# Fitting a minibinder to a Nostoc protein, mutation by mutation

The surface this binder covers is a patch of strands bordered by loops. The strands offer leucine, valine and tyrosine side chains alongside charged ones, while the loops add polar groups and exposed backbone. It belongs to a Ser-Thr-rich GPI-anchored membrane family protein from Nostoc, and the sequence here may be just one domain.

Target: MRHLPDYLGFCKKTKNQVAPKILITQPAKKVLAKKDQPYLILWRDNLNGDVSIKLYDGNKLIQNISSRTASDGVYEWTPGISVKEGYFIQISSWKDRNIFGQLQL

Starting minibinder, 94 residues: MEEVRKDYKQLADAMLSRFDFLRKNGGDGYLPEAFAKLFKVNELKRKFKRLLAEAGFSEKKRMTFPDYVNEGEDSGTVEGVKIMAQKIEDLINQ

Modelled complex:
Amino acid sequence: MRHLPDYLGFCKKTKNQVAPKILITQPAKKVLAKKDQPYLILWRDNLNGDVSIKLYDGNKLIQNISSRTASDGVYEWTPGISVKEGYFIQISSWKDRNIFGQLQL
Amino acid sequence: MEEVRKDYKQLADAMLSRFDFLRKNGGDGYLPEAFAKLFKVNELKRKFKRLLAEAGFSEKKRMTFPDYVNEGEDSGTVEGVKIMAQKIEDLINQ
Repeated sequence: MRHLPDYLGFCKKTKNQVAPKILITQPAKKVLAKKDQPYLILWRDNLNGDVSIKLYDGNKLIQNISSRTASDGVYEWTPGISVKEGYFIQISSWKDRNIFGQLQL
Repeated sequence: MEEVRKDYKQLADAMLSRFDFLRKNGGDGYLPEAFAKLFKVNELKRKFKRLLAEAGFSEKKRMTFPDYVNEGEDSGTVEGVKIMAQKIEDLINQ
């Protein structure tokens, strides 16, 4: 039996890299039924600064959920509008907008 | 440094308290006490990041510590939290 080349192994000789990460885990698409109900936005990150939280439809900003909040992985959000198909939550580093995570709603 | 250690140990305890509550209550994260325990964990995570900055850890370490915290929290187990605590302690002592 031919073993696949050990190409995956050679990457382990490189310097171990820690990169900034933001992974949004909630809310789930199906649970956003009511606009006036509070939901929890949950995420994991390894940032050492604050984040901003925004609601988008494509390139269009729909709502500024929070311009600056602690990067501790929880934010209570009451949408106040109907959340439509195609909307996504973006959480970005407050200091560097190029560091972000997204969750399709 | 003593404050950093105190905080991560409190964080570990808060995680275990939350895991125990969820286990006893069918995993129901929507109970008021489940929310309170989640917010306590996140309060301690926020404090941890502040203490790490005040202690003067490098930017690389300040990203690595939260990675370890996330591993412990995502594990949902006593063993995972113990591994988290050991990894944090080891990183403090580097």

All structures and binding outcomes here are computed, with no experiment behind them. Each step mutates the best design so far, called the reference, and is compared with it.

## Helix 2 and the start of helix 3

Q: Binder Asn42 rests against target Asp72 and Val74. What is the call on p.Asn42Ala: keep, cut or indifferent?

A: Cut; predicted binding worsens greatly, and no reliable complex emerges. Alanine is probably too small to fill this spot, and it has no polar group to offer.

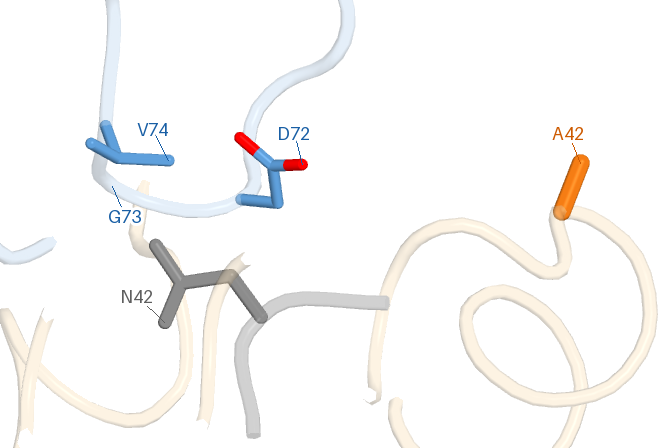
Binder p.Asn42Ala overlaid on the reference pose, with the old side chain gray, the new one orange, and target Asp72, Gly73 and Val74 blue. Here and below, any dashes link polar atoms that lie close in one sampled model; the text goes by what most predictions agree on, which may be fewer bonds.

Q: Binder Lys60, in helix 3, touches target Val18 and hydrogen-bonds to the backbone of Asn16. Is p.Lys60Gln a better binder, a worse one or equivalent?

A: A better binder, by prediction, and the new reference. Gln60 lies against target Gln17 and Val18 and hydrogen-bonds to the Val18 backbone. The shorter, neutral amide may fit this loop more closely.

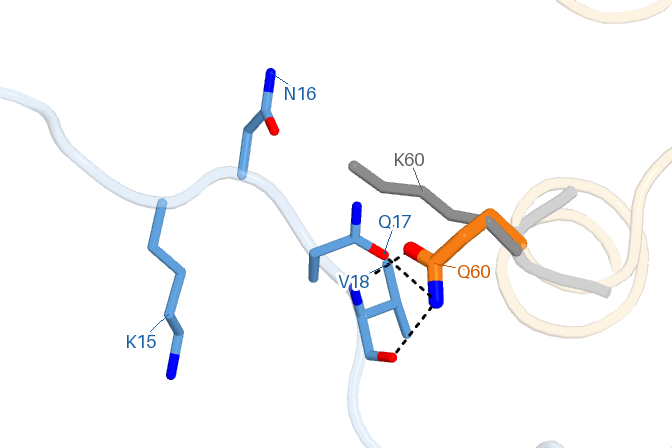
Binder p.Lys60Gln beside target Asn16, Gln17 and Val18.

Q: Binder Asn42 meets target Asp72 and Val74, and binder Gln60 meets target Gln17 and Val18. If the budget covers only improvements, does p.Asn42Tyr with p.Gln60Gly qualify?

A: It doesn't; predicted binding falls steeply, leaving the binder's placement uncertain. Tyrosine may crowd its site and glycine gives up a side chain, but their effects cannot be separated.

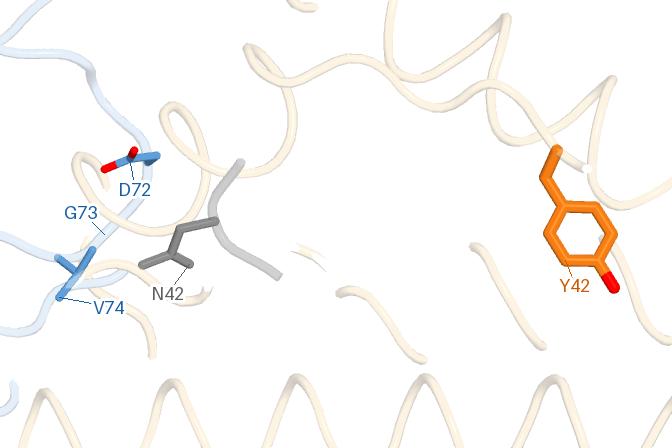
Binder p.Asn42Tyr on the reference pose, near target Asp72, Gly73 and Val74.

Q: Binder Asp7, in helix 1, has no lasting target contact, while Phe35, in helix 2, leans on target Leu40. What do p.Asp7Thr and p.Phe35Lys together do to binding?

A: They strengthen predicted binding, and both join the reference. Lys35 still touches target Leu40 and adds a salt bridge to Glu76, while Thr7 stays out of contact. Binder Tyr30 gains contact with target Tyr39 and a hydrogen bond to the Leu40 backbone, and binder Leu38 reaches target Val74. Lysine's hydrocarbon stem and charged tip plausibly suit a leucine beside a glutamate, though neither mutation is tested alone.

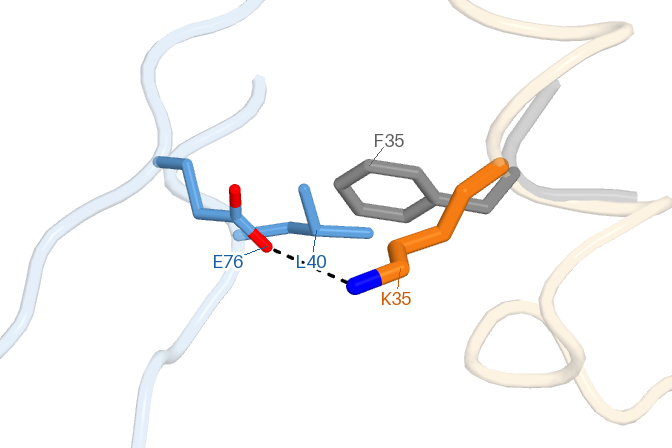
Binder p.Phe35Lys beside target Leu40 and Glu76.

## Along the target's polar loops

Q: Binder Arg62 touches target Asn48, and binder Asn70 touches target Arg44 and hydrogen-bonds to the Asp45 backbone. True or false: p.Arg62Met with p.Asn70Asp makes a weaker binder.

A: True, it is predicted to be far weaker, with no dependable pose. Aspartate lacks asparagine's hydrogen-bond donor and would put negative charge near target Asp45, although losing the arginine could also matter.

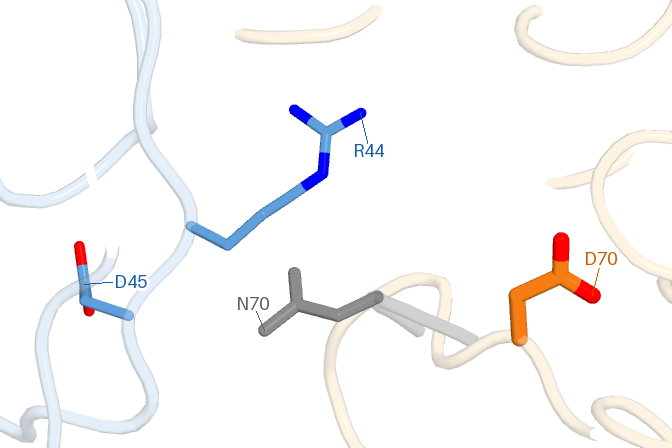
Binder p.Asn70Asp on the reference pose, near target Arg44 and Asp45.

Q: Binder Arg46 lies across target Ala70 and Asp72, forming a salt bridge with the latter. Could you tell me whether p.Arg46Leu improves affinity?

A: No, predicted affinity drops sharply, and the binder cannot be placed with confidence. Leucine is short and uncharged, so it is probably a poor partner for the aspartate.

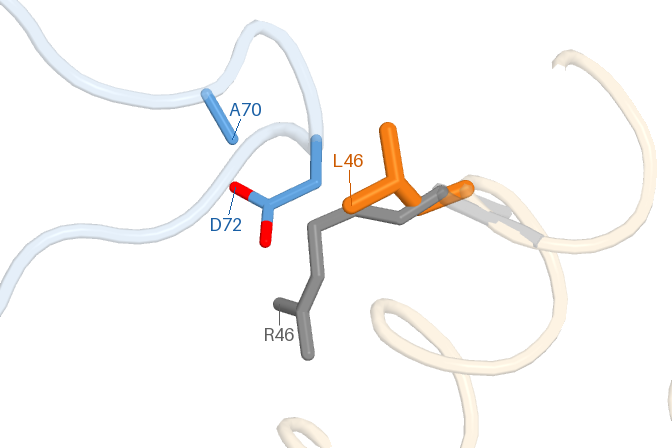
Binder p.Arg46Leu on the reference pose, near target Ala70 and Asp72.

Q: Binder Asp67 forms a salt bridge with target Lys21, and both touches and hydrogen-bonds to target Asn46. Keep, cut or indifferent for p.Asp67Met?

A: Indifferent; modelled binding is about flat, so the reference keeps Asp67. Methionine loses the polar bonds but nestles against target Val18 and Asn46. The added nonpolar contact may roughly repay the loss.

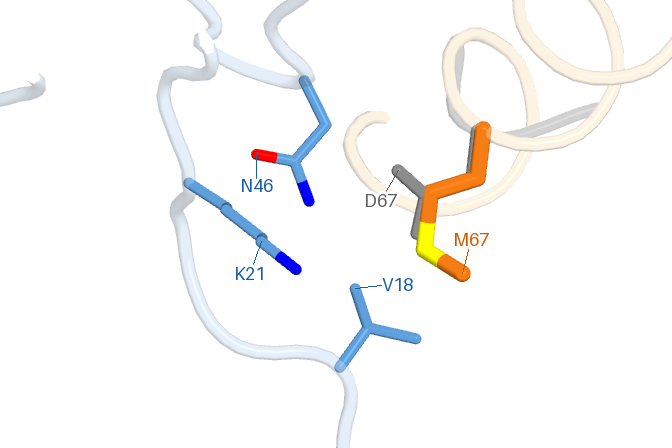
Binder p.Asp67Met beside target Val18, Lys21 and Asn46.

Q: Binder Glu59 only grazes target Asn48. How does p.Glu59Arg rate: better, worse or equivalent?

A: A much worse binder in the prediction, without a convincing bound arrangement. So faint a contact does not explain the result. Reversing the charge might disturb the binder's own nearby basic residues.

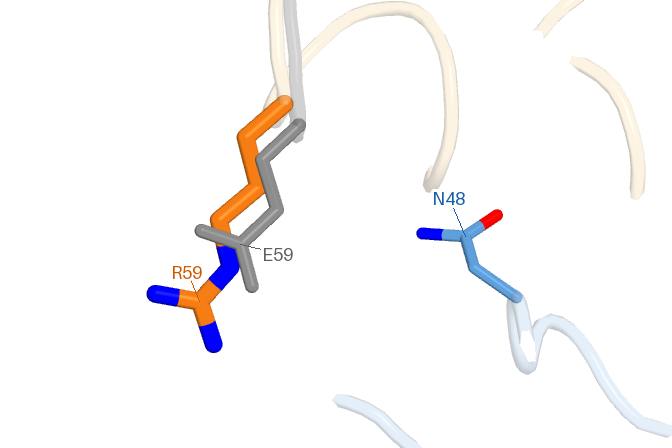
Binder p.Glu59Arg on the reference pose, near target Asn48.

Q: Binder Arg46 covers target Ala70 and pairs with the charge of Asp72. Does p.Arg46His earn a place in a budget reserved for stronger binders?

A: It doesn't; computed binding goes far down, and no trustworthy pose appears. Like leucine, histidine lacks arginine's reach and dependable positive charge, which suggests that the site needs them.

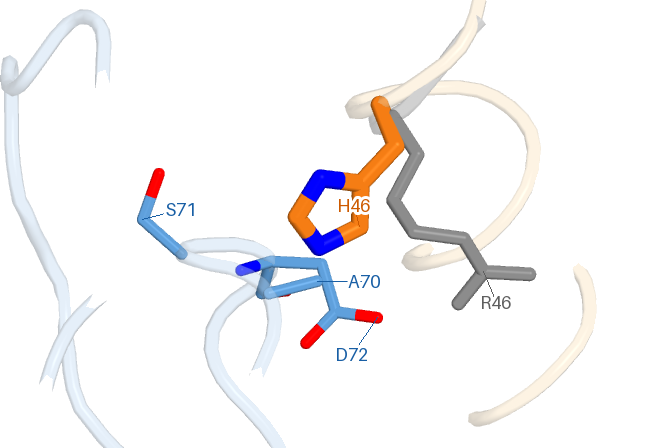
Binder p.Arg46His on the reference pose, near target Ala70, Ser71 and Asp72.

Q: Binder Lys49 forms a salt bridge with target Asp45 and hydrogen-bonds to Ser71 and the backbones of Leu47 and Ser71. Binder Glu73 lies against target Arg44 in a salt bridge. What does p.Lys49Ile with p.Glu73Trp do?

A: It greatly weakens predicted binding, and the complex is left unresolved. Neither replacement can make a salt bridge, a likely cost on this charged surface, but either could be responsible.

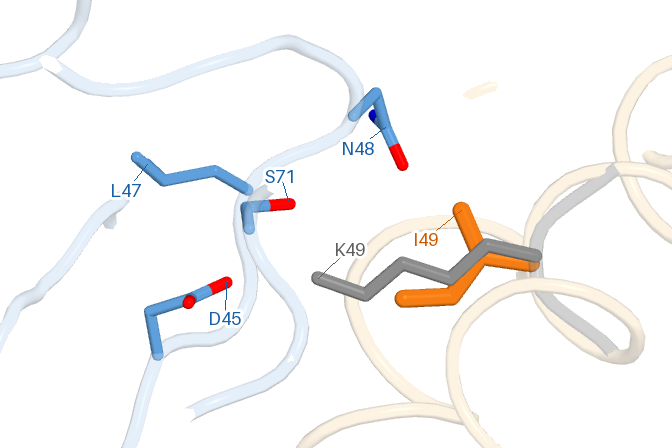
Binder p.Lys49Ile on the reference pose, near target Asp45, Leu47 and Ser71.

## Across the target's strands

Q: Binder Asp74 also forms a salt bridge with target Arg44. True or false: p.Asp74Tyr weakens binding.

A: True, and by a wide predicted margin, with no secure placement for the binder. A bulky neutral ring apparently cannot stand in for the small acid.

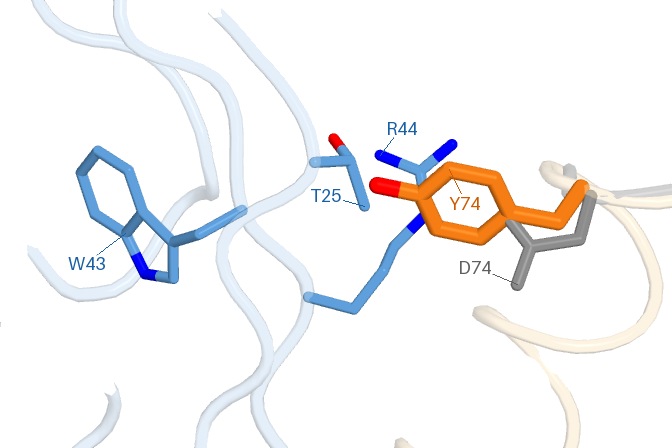
Binder p.Asp74Tyr on the reference pose, near target Thr25, Trp43 and Arg44.

Q: Binder Leu38 sits against target Val74. Would you say that p.Leu38Phe improves affinity?

A: No, expected affinity drops. Phe38 touches target Leu42 as well as Val74, but binder Tyr30 and Lys35 both lose their packing against target Leu40. The larger ring seems to gain contact at its neighbours' expense.

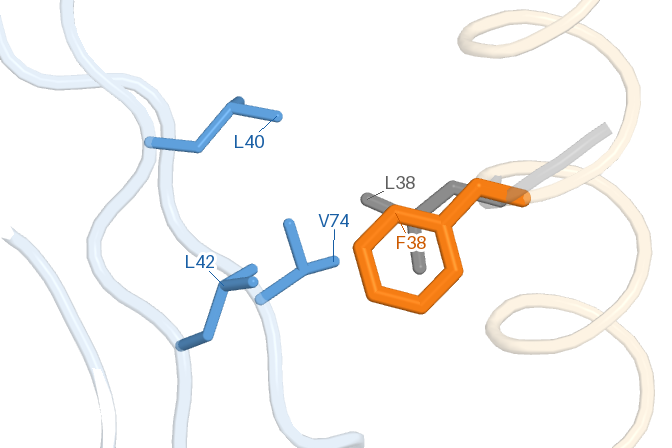
Binder p.Leu38Phe beside target Leu40, Leu42 and Val74.

Q: Binder Tyr30, in a loop, touches target Tyr39 and Leu40 and hydrogen-bonds to the Leu40 backbone. Binder Asn70 meets target Arg44 and bonds to the Asp45 backbone. What is the call on p.Tyr30Phe with p.Asn70His?

A: Cut; modelled binding is far worse. Phe30 holds no steady contact, and His70 touches target Arg44 without the backbone bond. Binder Leu38 moves from target Val74 to Leu42, binder Asp67 loses its hydrogen bond to target Asn46, and binder Lys45 leaves target Arg44. The backbone bonds may help align the binder, though the pair hides each mutation's share.

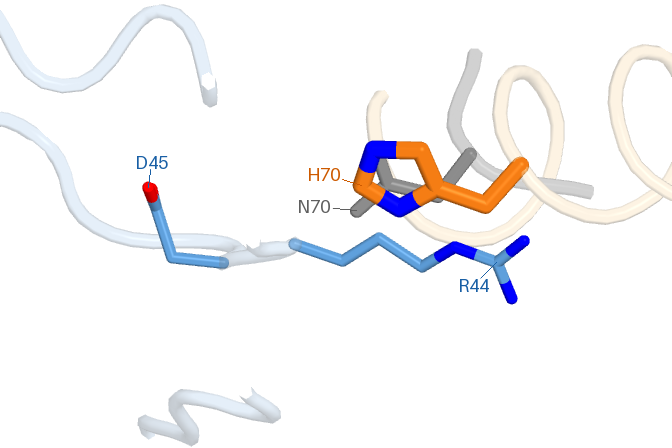
Binder p.Asn70His beside target Arg44 and Asp45.

Q: Binder Leu38 contacts target Val74, and binder Asp74 pairs with target Arg44. Is p.Leu38Gly with p.Asp74Tyr better, worse or equivalent?

A: Far worse, as computed, with no credible docked structure. Since p.Asp74Tyr does this alone, the step says little about the glycine.

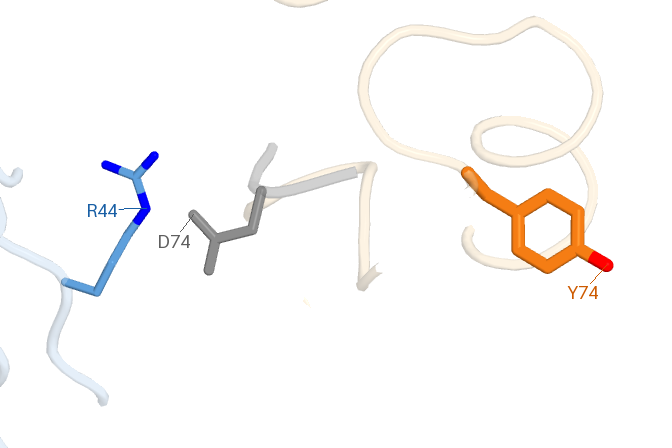
Binder p.Asp74Tyr on the reference pose, near target Arg44.

Q: Binder Lys35 rests on target Leu40 and bridges to Glu76. With funds only for better binders, does p.Lys35Val qualify?

A: It doesn't; predicted binding goes down. Valine still touches target Leu40, but the salt bridge is gone and binder Tyr30 loses its hold on target Tyr39 and Leu40. Together with the earlier phenylalanine, this suggests that nonpolar contact alone serves the position less well.

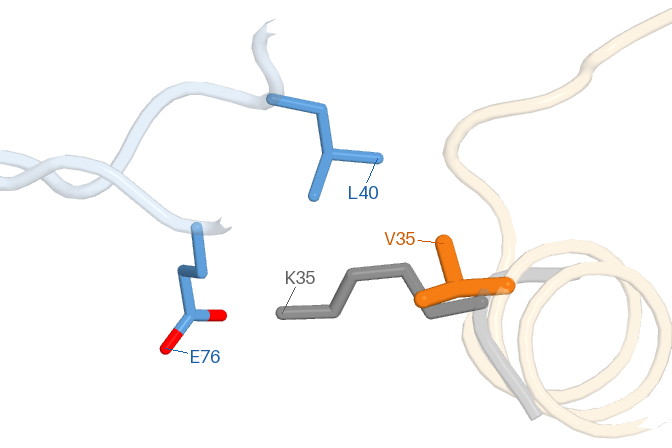
Binder p.Lys35Val beside target Leu40 and Glu76.

## Around target Arg44

Q: Binder Glu73 and Asp74 both form salt bridges with target Arg44. What happens to binding with p.Glu73Gln and p.Asp74Gln?

A: It weakens greatly in the prediction. Gln73 merely brushes target Val74, and Gln74 skims target Gln26 and Leu42. Binder Phe39 parts from target Leu40, and binder Lys45 from target Arg44. Glutamine remains polar, so the missing negative charge is the likely problem.

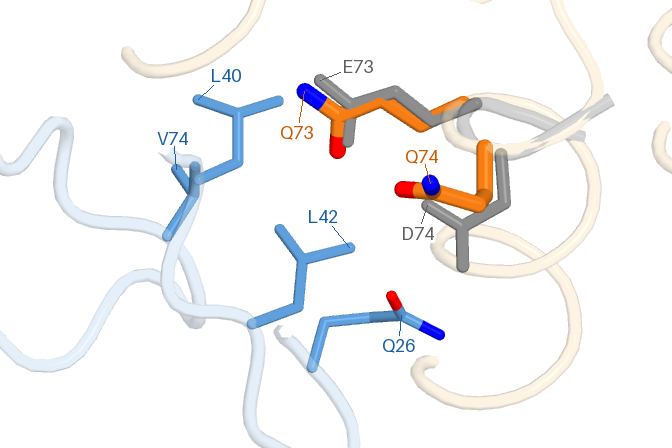
Binder p.Glu73Gln and p.Asp74Gln near target Gln26, Leu40, Leu42 and Val74, with the old binder overlaid on the new pose.

Q: In the reference, binder Asn42 touches target Asp72 and Val74 and also hydrogen-bonds to the Asp72 backbone. Binder Lys45 sits near the like charge of target Arg44. True or false: p.Asn42Val with p.Lys45Asn makes a weaker binder.

A: True, predicted binding is much weaker. Val42 keeps the same neighbours without the hydrogen bond, and Asn45 has no persistent contact. The pose shifts, binder Phe39 leaves target Leu40, and binder Arg46 stops packing against target Ala70 and Asp72. Any relief from repulsion seems outweighed. That fits a need for the amide at binder position 42, but does not isolate it.

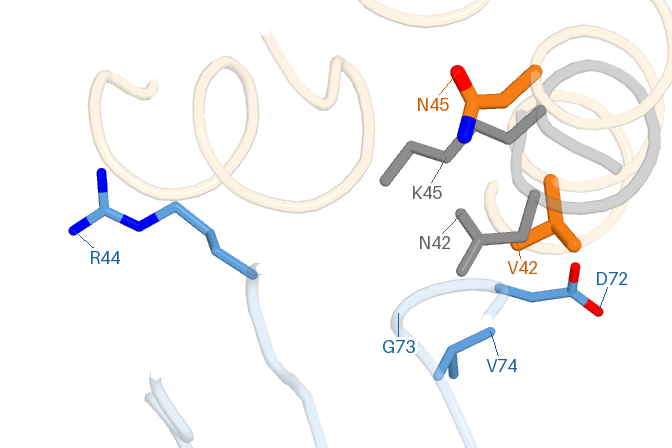
Binder p.Asn42Val and p.Lys45Asn beside target Arg44, Asp72 and Val74.

Q: Binder Glu73 lies along target Arg44 and pairs with its charge. May I ask whether p.Glu73Tyr improves affinity?

A: No, computed affinity falls a long way. Tyr73 finds no stable partner and the binder shifts, with its Tyr30, Lys35 and Leu38 losing their packing against target Tyr39, Leu40 and Val74, respectively. This single mutation suggests that the glutamate helps position distant parts of the interface.

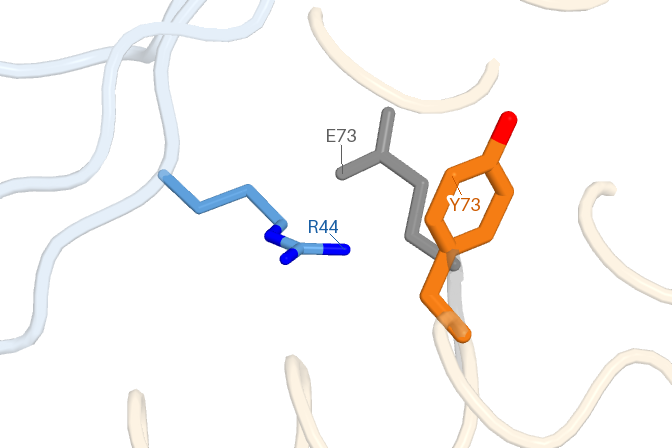
Binder p.Glu73Tyr with target Arg44.

## The whole interface

The best design of the series carries p.Asp7Thr, p.Phe35Lys and p.Lys60Gln. Its predicted binding ranks far above the start, and its interface is modelled with confidence.

Final design: MEEVRKTYKQLADAMLSRFDFLRKNGGDGYLPEAKAKLFKVNELKRKFKRLLAEAGFSEQKRMTFPDYVNEGEDSGTVEGVKIMAQKIEDLINQ

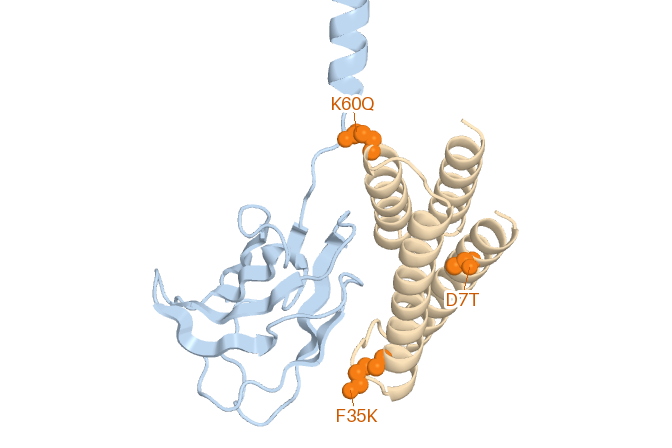
The final complex, with the target pale blue, the binder pale orange, and side chains that differ from the start as orange spheres.

The predictions favor a binder that answers the target's charges. That means acids at binder positions 73 and 74 for target Arg44, arginine at 46 for target Asp72, and lysine at 35 to span target Leu40 and Glu76. Binder Lys49, facing target Asp45, probably belongs with them, although it is only changed as part of a pair.

They also favor side chains that hydrogen-bond to the target's backbone: binder Asn42 and Gln60 and, on evidence from paired mutations, Asn70 and Tyr30. Over target Val74, leucine at binder position 38 fares better than phenylalanine. Binder Phe39, Met63 and Pro66 supply further nonpolar contact but are untested, and position 67 accepts either aspartate or methionine.

The changes to avoid, by these predictions, are neutralizing the partners of target Arg44 and Asp72, shrinking binder Asn42, and swapping binder Glu59 for arginine. Extra hydrophobic bulk also calls for care, because a new contact can cost the ones beside it.